The target was a Cof-type HAD-IIB family hydrolase from Eubacteriales.

Target sequence: MIRLIASDLDGTLLQNGAQVLSPEIFKLIPALKKKGIHFIAASGRQYANLRRLFAPLQDEISYIAENGSLCVHEGKVVSSGQIDRGLANEIILDARHQPDCSLLYSSPKKCYVEKGNDRLYDHIKNHVRYNVEMVEDLTTLDALCLKVAICNFDGAHLSFDYFRGKYKDRIKIVTSGNIWFDFIAPNADKGMGLKAIAAHLGVLPDECMTFGDQYNDIEMLSFTPHSYAMANCAEGVERYAAHQTETVEEQLRMLL

Starting binder sequence: MSVEEADRSNPKDYAEDLYLFYVYYKMSGDDEKAKEVYEILKKEFPDFVVNGMNLEDIAEKFR

Computed backbone of the complex, before any changes:
């Protein structure tokens, strides 16, 4: 019946500020796989960071990374929301001339920062803990562009209106924190990511089970009638799920 | 992935990978491999903490 499970992480599998997954998940995922039930981690996080969270099982699951901009099954990209490279380079060149803007270029395997931006590099490597590389020139990278992000450490609002005013009709621009805004593909979301992996596997929506707690989970929750909003979900999210649960683990146990 | 494939270049990431392998082996009943990984973690990262647990707390939790 259920063949595919997709779960959000932060606020869903990772509750109460947890740094690591509960020990039980490392037992449940293999047991589900033995029953022909595949697991998908669905998150806004970088793919490399997601792989680390699941380290001993990292090759046993699939990933909807970067909020659906990168979907990976069996080490192969089955869907991506890439940005037009000419537009990405235009934005990069523009940002170099703006005060206090630092650039992050996100690709499937790692993200990139330009040499001379040591503060941003340190922040990404040691605080965010993403796979990051310094390069001489972002405009010459061969890596697929999933996202260009701008950091202003004094506040994203100081730079946002300039870029929004110039680029809003050509690309999707979203704030992603107090110091960040992102240029992303307009059609990327976790529901699209689940649809892509399900189609690749020949799995129907009625054979999927989903878990989420936030507004970026709504499309994924809406994809299947077997959807669960976390008991502590953001206001209104529960309307897009058929069920509620205190934990993901309790529902996974019922499938065994 | 195996513990031998873990990236050693970032000490904090490596220590967390060792912890995750320890948990995985305990949960799958492989006490011999769990012990091997715990001893690496203890030797190389004696001050390791995760979710507020030090090495002694970790050993107690999964005893």
């Amino acid at each position: 019946m259920i063949r595919l499970i997709a779960s959000d992480l932060d606020g869903t599998l990772l509750q109460n500020g947890a740094q690591v997954l509960s020990p039980e998940i490392f037992k449940l995922i293999p047991a589900l796989k033995k029953k022909g039930i595949h697991f998908i981690a669905a998150s806004g996080r970088q793919y490399a960071n997601l792989r680390r969270l699941f380290a001993p099982l990292q090759d046993e699951i699939s990933y909807i990374a970067e909020n659906g901009s990168l979907c990976v099954h069996e080490g192969k990209v089955v869907s991506s929301g890439q940005i037009d490279r000419g537009l990405a380079n235009e934005i990069i060149l523009d940002a170099r001339h703006q005060p206090d803007c630092s650039l992050l270029y996100s690709s499937p395997k790692k993200c990139y920062v330009e040499k001379g931006n040591d503060r941003l590099y340190d922040h990404i490597k040691n605080h965010v803990r993403y796979n990051v590389e310094m390069v001489e020139d972002l405009t010459t990278l061969d890596a697929l562009c999933l996202k260009v992000a701008i950091c202003n450490f004094d506040g994203a609002h100081l730079s946002f209106d300039y870029f929004r005013g110039k680029y809003k009709d050509r690309i999707k621009i979203v704030t992603s924190g107090n110091i960040w805004f992102d240029f992303i593909a307009p059609n990327a979301d976790k529901g699209m990511g689940l649809k892509a992996i399900a189609a690749h596997l020949g799995v129907l929506p009625d054979e999927c089970m989903t878990f989420g707690d936030q507004y970026n989970d709504i499309e994924m929750l809406s994809f299947t009638p077997h959807s669960y909003a976390m008991a502590n979900c953001a206001e209104g999210v529960e309307r897009y799920a058929a069920h509620q649960t205190e934990t993901v683990e309790e529902q996974l146990r019922m499938l065994l | 992935m195996s513990v031998e494939e873990a990236d050693r270049s970032n000490p904090k990431d490596y220590a967390e990978d060792l912890y995750l392998f320890y948990v995985y082996y305990k949960m799958s009943g492989d006490d011999e491999k769990a012990k091997e990984v715990y001893e690496i973690l203890k030797k190389e990262f004696p001050d390791f903490v995760v979710n507020g647990m030090n090495l002694e707390d970790i050993a107690e939790k999964f005893r």

Every structure and binding outcome here was computed, and nothing was measured experimentally.

## Trial 1

Tyr19→Asn + Tyr24→Met + Val50→Ile was predicted to diminish binding sharply. In the starting binder, Tyr19 in helix 1 and Val50 in a loop had rested against target Val20, while Tyr24, also in helix 1, lay against target Phe26, Pro56 and Leu57. The variant could not be placed reliably. Removing aromatic rings from these nonpolar contacts was a plausible cause, and the starting design remained the incumbent.

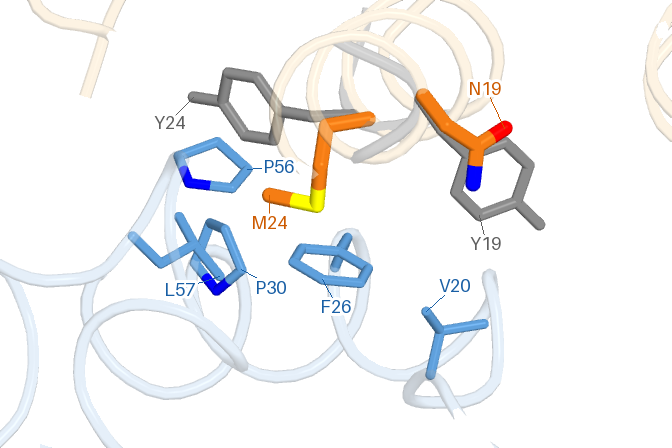
Tyr24→Met and Tyr19→Asn overlaid on the earlier pose near target Val20, Phe26, Pro56 and Leu57, with old side chains gray, new ones orange and target residues blue. Here and below, any dashes link polar atoms that lie close in one sampled model; the text goes by what most predictions agree on, which may be fewer bonds.

## Trial 2

Tyr24→Ser gave a far poorer predicted binder, with no dependable pose. Serine is small and polar, and probably could not cover the hydrophobic patch at target Phe26, Pro56 and Leu57. The incumbent kept its tyrosine.

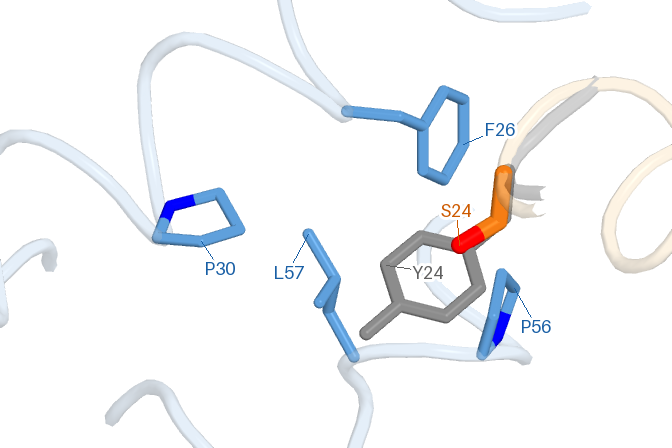
Tyr24→Ser on the earlier pose, beside target Phe26, Pro56 and Leu57.

## Trial 3

With Met1→Ile + Met27→Val + Lys61→Tyr, computed binding went down steeply. The pose shifted: the binder's first residue left target Ala55 and Gln58, and position 27 traded target Pro23 and Lys27 for Pro56. Tyr61 in helix 3 gained contacts with target Pro23, Glu24 and Lys27, but binder Asp13 lost its salt bridge to target Arg52. No single change could be blamed, and none was kept.

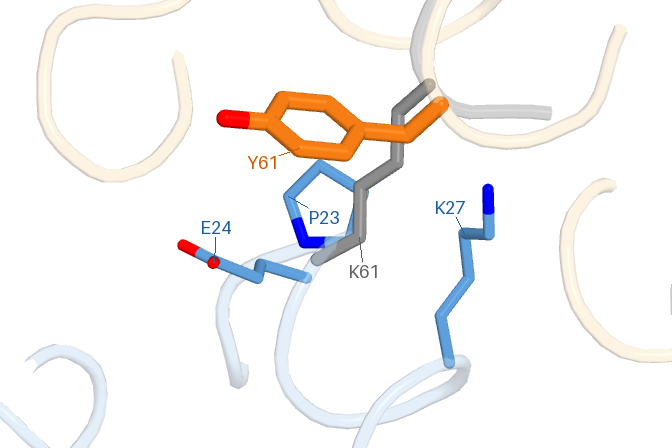
Lys61→Tyr in the new pose, with target Pro23, Glu24 and Lys27.

## Trial 4

Met1→Phe + Tyr24→Phe + Phe62→Met left predicted binding about the same. In a shifted pose, binder Phe1 touched only target Ala55, Phe24 retained only target Pro56, and Met62 reached target Lys27 as well as Pro23. This suggested that an aromatic ring at position 24 could serve without the hydroxyl, at least in this combination. The incumbent stood.

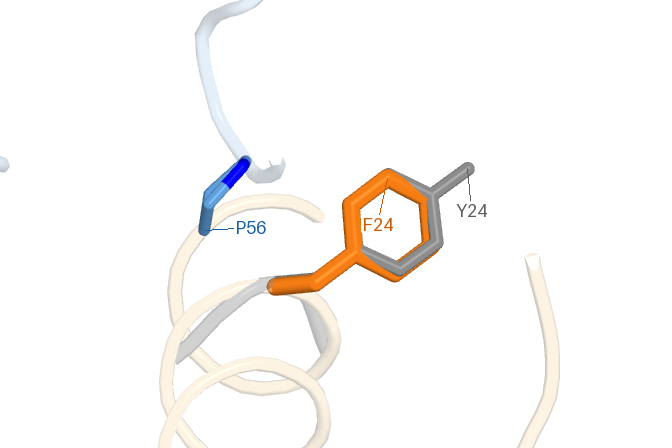
Tyr24→Phe in the new pose, next to target Pro56.

## Trial 5

Tyr24→Ile was computed to be strongly unfavorable and was discarded. No reliable pose emerged. Hydrophobicity alone seemed insufficient, since a short, branched side chain lacks the reach and flat face that tyrosine had offered target Phe26, Pro56 and Leu57.

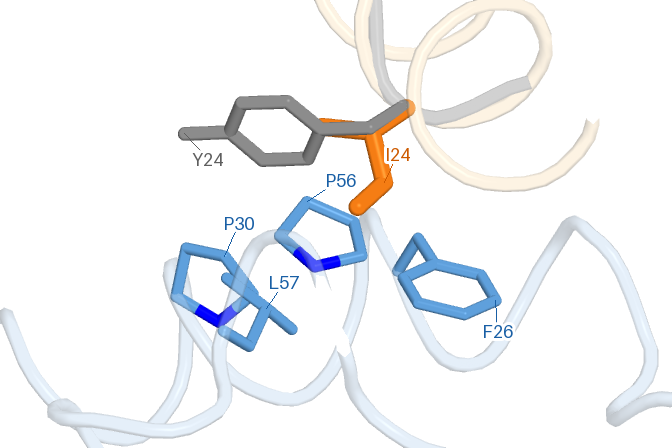
Tyr24→Ile on the earlier pose, near target Phe26, Pro56 and Leu57.

## Trial 6

The Asp13→Glu + Glu16→Ala + Phe21→Tyr variant was predicted to bind much more weakly. In the incumbent's helix 1, Asp13 had formed salt bridges with target Arg52 and Arg129, Glu16 had paired with Arg129, and Phe21 had leaned on target Pro56. Altered charge pairing may have hurt, but without a trustworthy pose the cause stayed open. The changes were dropped.

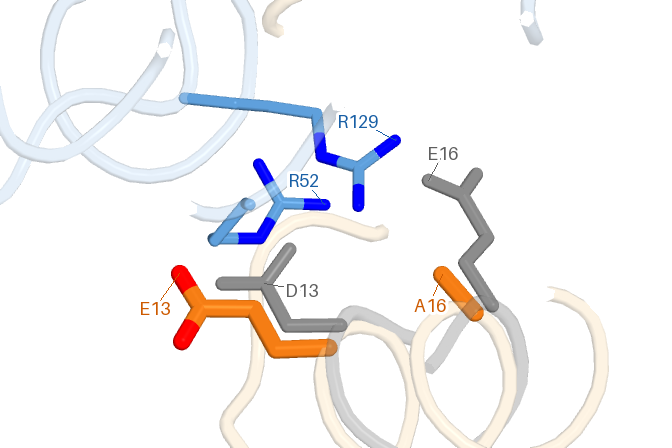
Asp13→Glu and Glu16→Ala on the earlier pose, with target Arg52 and Arg129.

## Trial 7

Asp17→Glu + Leu20→Asn was predicted to boost binding. Binder Asp17 had only grazed target Arg52, whereas the longer glutamate lay against it. Leu20 had made nonpolar contacts with target Val20, Phe26 and Pro56. Asn20 kept Phe26 and hydrogen-bonded to the backbone of target Leu53 and Ala55, so its amide probably satisfied polar groups that leucine could only cover. The pair shared the credit, and this design became the incumbent.

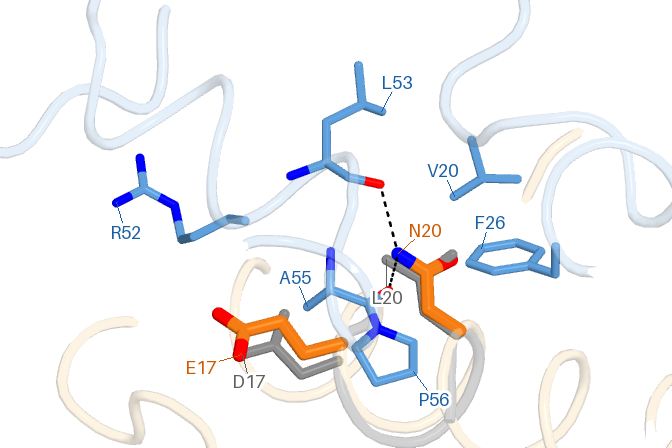
Leu20→Asn and Asp17→Glu among target Phe26, Arg52, Leu53 and Ala55.

## Trial 8

Ser2→Lys + Glu16→Gly + Asn51→Asp produced a better predicted binder. Binder position 2 had no steady target contact either way. Gly16 gave up a hydrogen bond to target Gln19 and the salt bridge to Arg129, which thus appeared dispensable. In the binder's loop, Asp51 kept a hydrogen bond to the backbone of target Gln19 and nestled against that residue, though its own backbone no longer bonded to it. Binder Asn20 also reached the backbone of target Arg52. The source of the gain was unclear, and all three changes were carried forward.

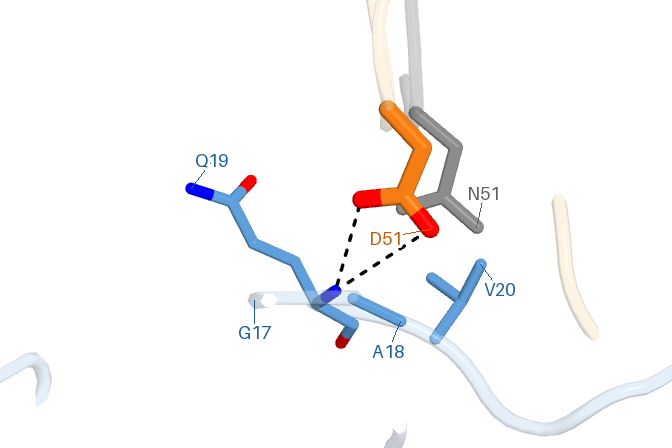
Asn51→Asp beside target Gly17, Ala18, Gln19 and Val20.

## Trial 9

Computed binding went down with Lys12→Asp + Glu17→Asp + Asn20→Leu. Binder Asp12 lost the backbone hydrogen bond that Lys12 had made to target Arg129, and Asp17 scarcely reached target Arg52 and Ala55. Leu20 added nonpolar contacts but could not replace asparagine's hydrogen bonds to the target backbone. The result fitted trial 7 without isolating any change, and the incumbent was retained.

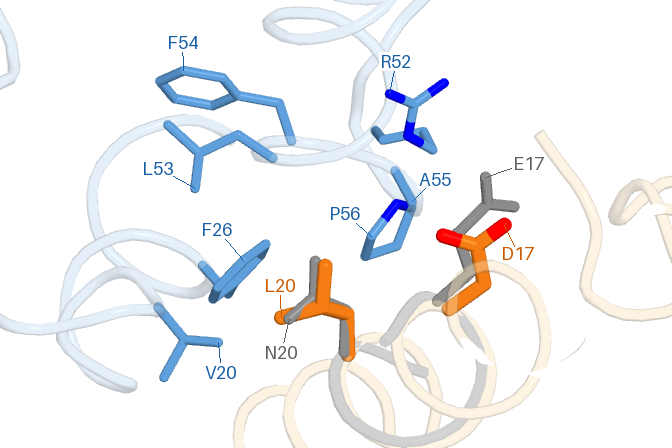
Asn20→Leu and Glu17→Asp near target Phe26, Arg52, Leu53, Ala55 and Pro56.

## Trial 10

Met27→Ala + Asp51→Asn was computed to be unfavorable. Binder Ala27 still touched target Lys27 but lost Pro23. Asn51 regained the hydrogen bond from its backbone to target Gln19, yet lost the close fit against Ala18 and Gln19. Reduced packing at either site could have been responsible, and neither change was adopted.

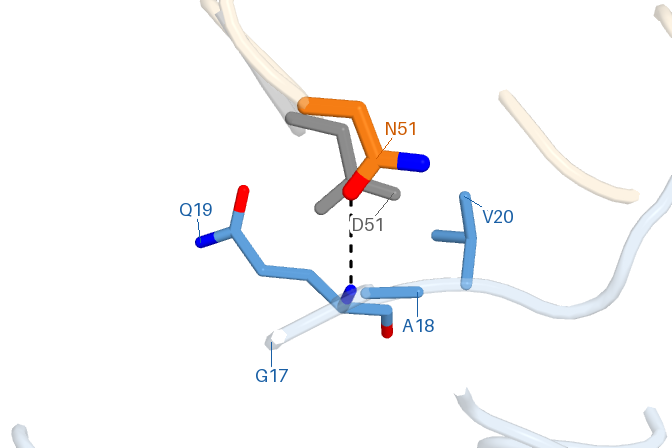
Asp51→Asn alongside target Ala18, Gln19 and Val20.

## Trial 11

Ala6→Ile was predicted to make the binder bind more tightly. This position in the binder's N-terminal loop had no steady target contact before or after, so the interface did not explain the gain. The variant became the incumbent.

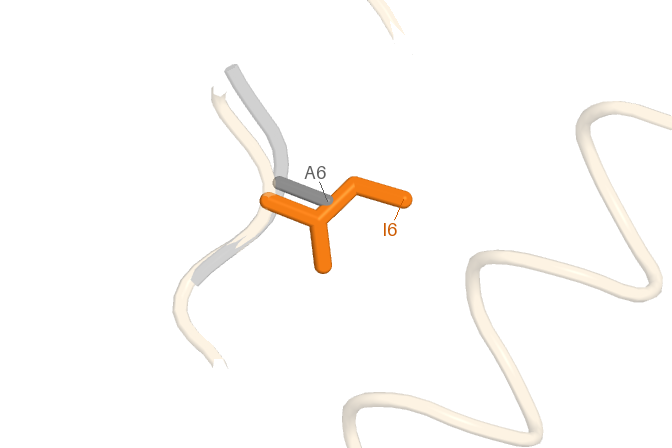
Ala6→Ile, with no target residue close enough to be drawn.

## Trial 12

Tyr24→Arg was predicted to diminish binding greatly and was rejected. Arginine retained target Pro56 but lost Phe26 and Leu57, and the pose shifted, loosening binder Lys12 from target Arg129 and Asp13 from target Arg52. A flexible, charged side chain was presumably a poor substitute for a ring on this hydrophobic patch.

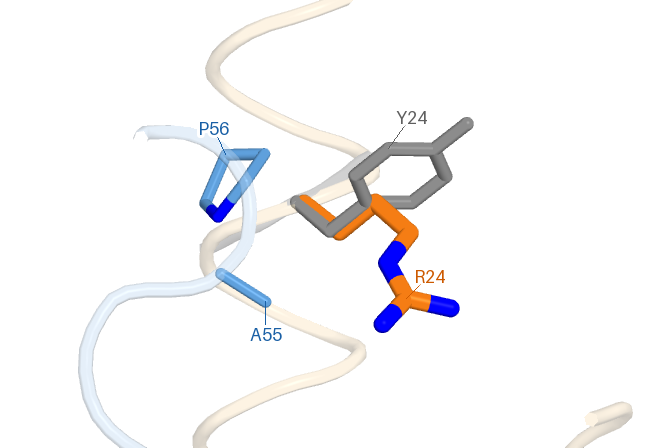
Tyr24→Arg in the new pose, with target Ala55 and Pro56.

## Trial 13

Asn10→His + Tyr19→His + Phe21→Leu made a much poorer predicted binder. Binder His19 and Leu21 still met target Val20 and Pro56, respectively, while His10 lost the faint contact that asparagine had with target Lys125 and Asn126. These small differences did not account for so large a drop. The incumbent was unchanged.

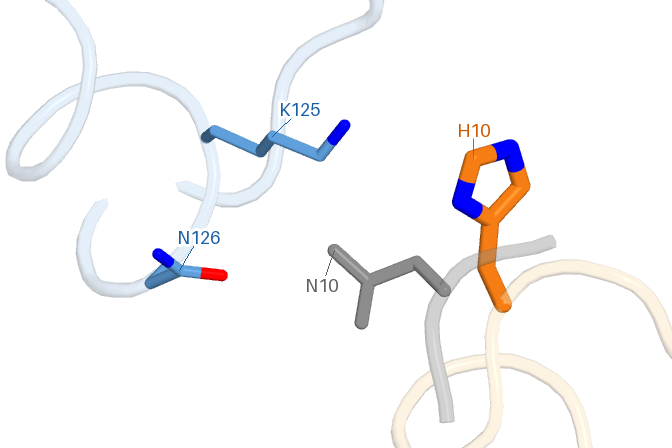
Asn10→His near target Lys125 and Asn126.

## Trial 14

The Asp51→Trp + Phe62→Trp variant was predicted to bind more weakly and was set aside. Binder Trp51 lay against target Ala18 and Val20 but lost the hydrogen bond to the backbone of Gln19, while Trp62 touched target Pro23 as phenylalanine had. The lost polar contact was the more visible cost, though the changes were not tested separately.

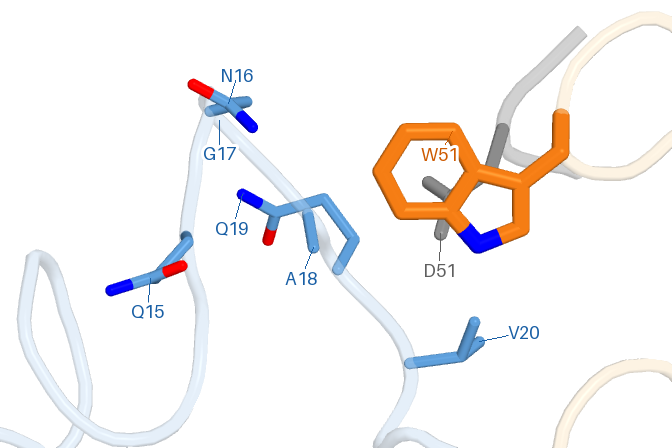
Asp51→Trp beside target residues Gln15 through Val20.

## Trial 15

Under Asn20→Ser + Val50→Thr, computed binding went down. Binder Ser20 touched target Pro56 but lost Phe26 and the hydrogen bonds to the backbone of Arg52, Leu53 and Ala55, probably because it was too short. The more polar Thr50 only brushed target Val20. Either loss could have mattered, and the incumbent stayed.

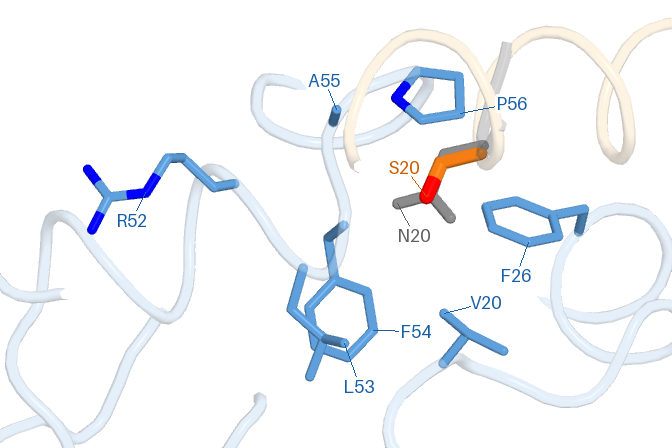
Asn20→Ser among target Phe26, Arg52, Leu53, Ala55 and Pro56.

## Trial 16

Lys12→Gln + Lys61→Gly + Phe62→Leu made little difference to predicted binding and was not kept. Binder Gln12 preserved both the packing and the backbone hydrogen bond with target Arg129. Leu62 still covered target Pro23, and Gly61 gave up only a marginal contact there, so the main interactions survived.

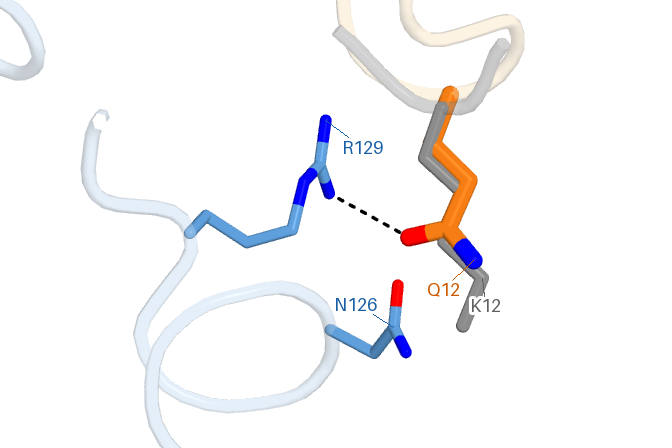
Lys12→Gln next to target Asn126 and Arg129.

## Trial 17

Lys12→Glu was computed to be roughly neutral. Binder Glu12 kept the backbone hydrogen bond to target Arg129 and added a salt bridge to it. That pairing brought no clear benefit, perhaps because the cost of shedding water offset the attraction. The incumbent kept Lys12.

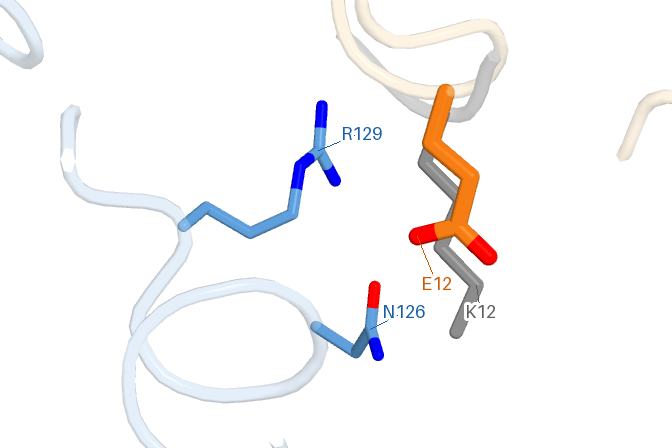
Lys12→Glu with target Asn126 and Arg129.

## Trial 18

Asn10→Leu was predicted to diminish binding severely and was not adopted. Leucine gained contact with target Lys125, but binder Lys12 lost its backbone hydrogen bond to target Arg129, and Asn20 lost its bond to the backbone of target Arg52. Asn10 may have shaped the loop leading into helix 1, which would also fit the drop with histidine in trial 13.

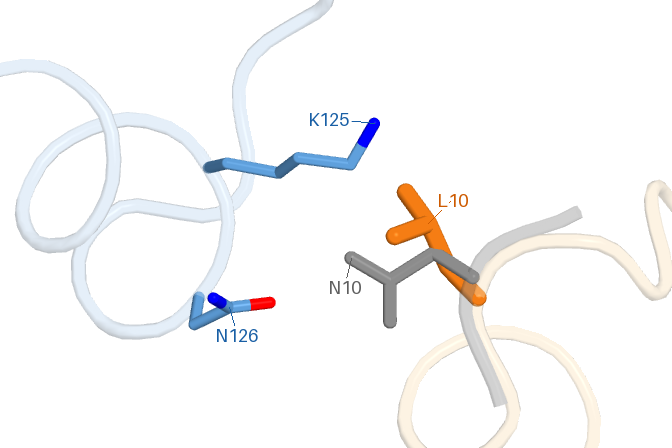
Asn10→Leu near target Lys125 and Asn126.

## The final design and what the target favors

The best design came from trial 11 and carried Ser2→Lys + Ala6→Ile + Glu16→Gly + Asp17→Glu + Leu20→Asn + Asn51→Asp. It was a far better predicted binder than the start, with a confidently modelled interface.

Final sequence: MKVEEIDRSNPKDYAGELYNFYVYYKMSGDDEKAKEVYEILKKEFPDFVVDGMNLEDIAEKFR

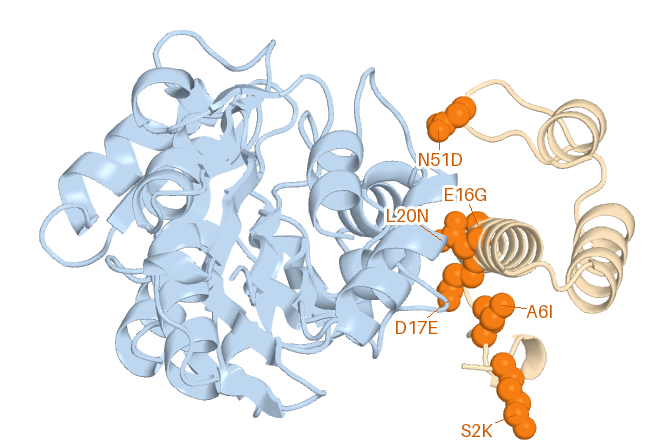
The final complex, with the target pale blue, the binder pale orange and side chains that differ from the start as orange spheres.

The predictions favored an interface carried by the binder's helix 1, with an aromatic ring at position 24 over target Phe26, Pro56 and Leu57. Beside it, they favored Asn20 bonding to the backbone of target Arg52, Leu53 and Ala55, together with Glu17 against Arg52. Binder Asp13 paired with target Arg52 and Arg129, and Asp51 bonded to the backbone of target Gln19. Binder Tyr19, Phe21, Val23, Met27 and Val50 supplied nonpolar contacts around target Val20, Pro23, Phe26 and Pro56. Apart from position 24, support for these choices came from combined changes or contacts alone.

Away from the main contacts, the predictions favored Ile6 and Asn10 in the binder. Position 12 tolerated lysine, glutamine or glutamate, and position 62 accepted methionine or leucine in combinations. The clearest things to avoid were serine, isoleucine or arginine at position 24 and leucine at position 10. Variants that gave up the hydrogen bonds at binder positions 20 or 51 also had weaker predicted binding, even where they added hydrophobic contact.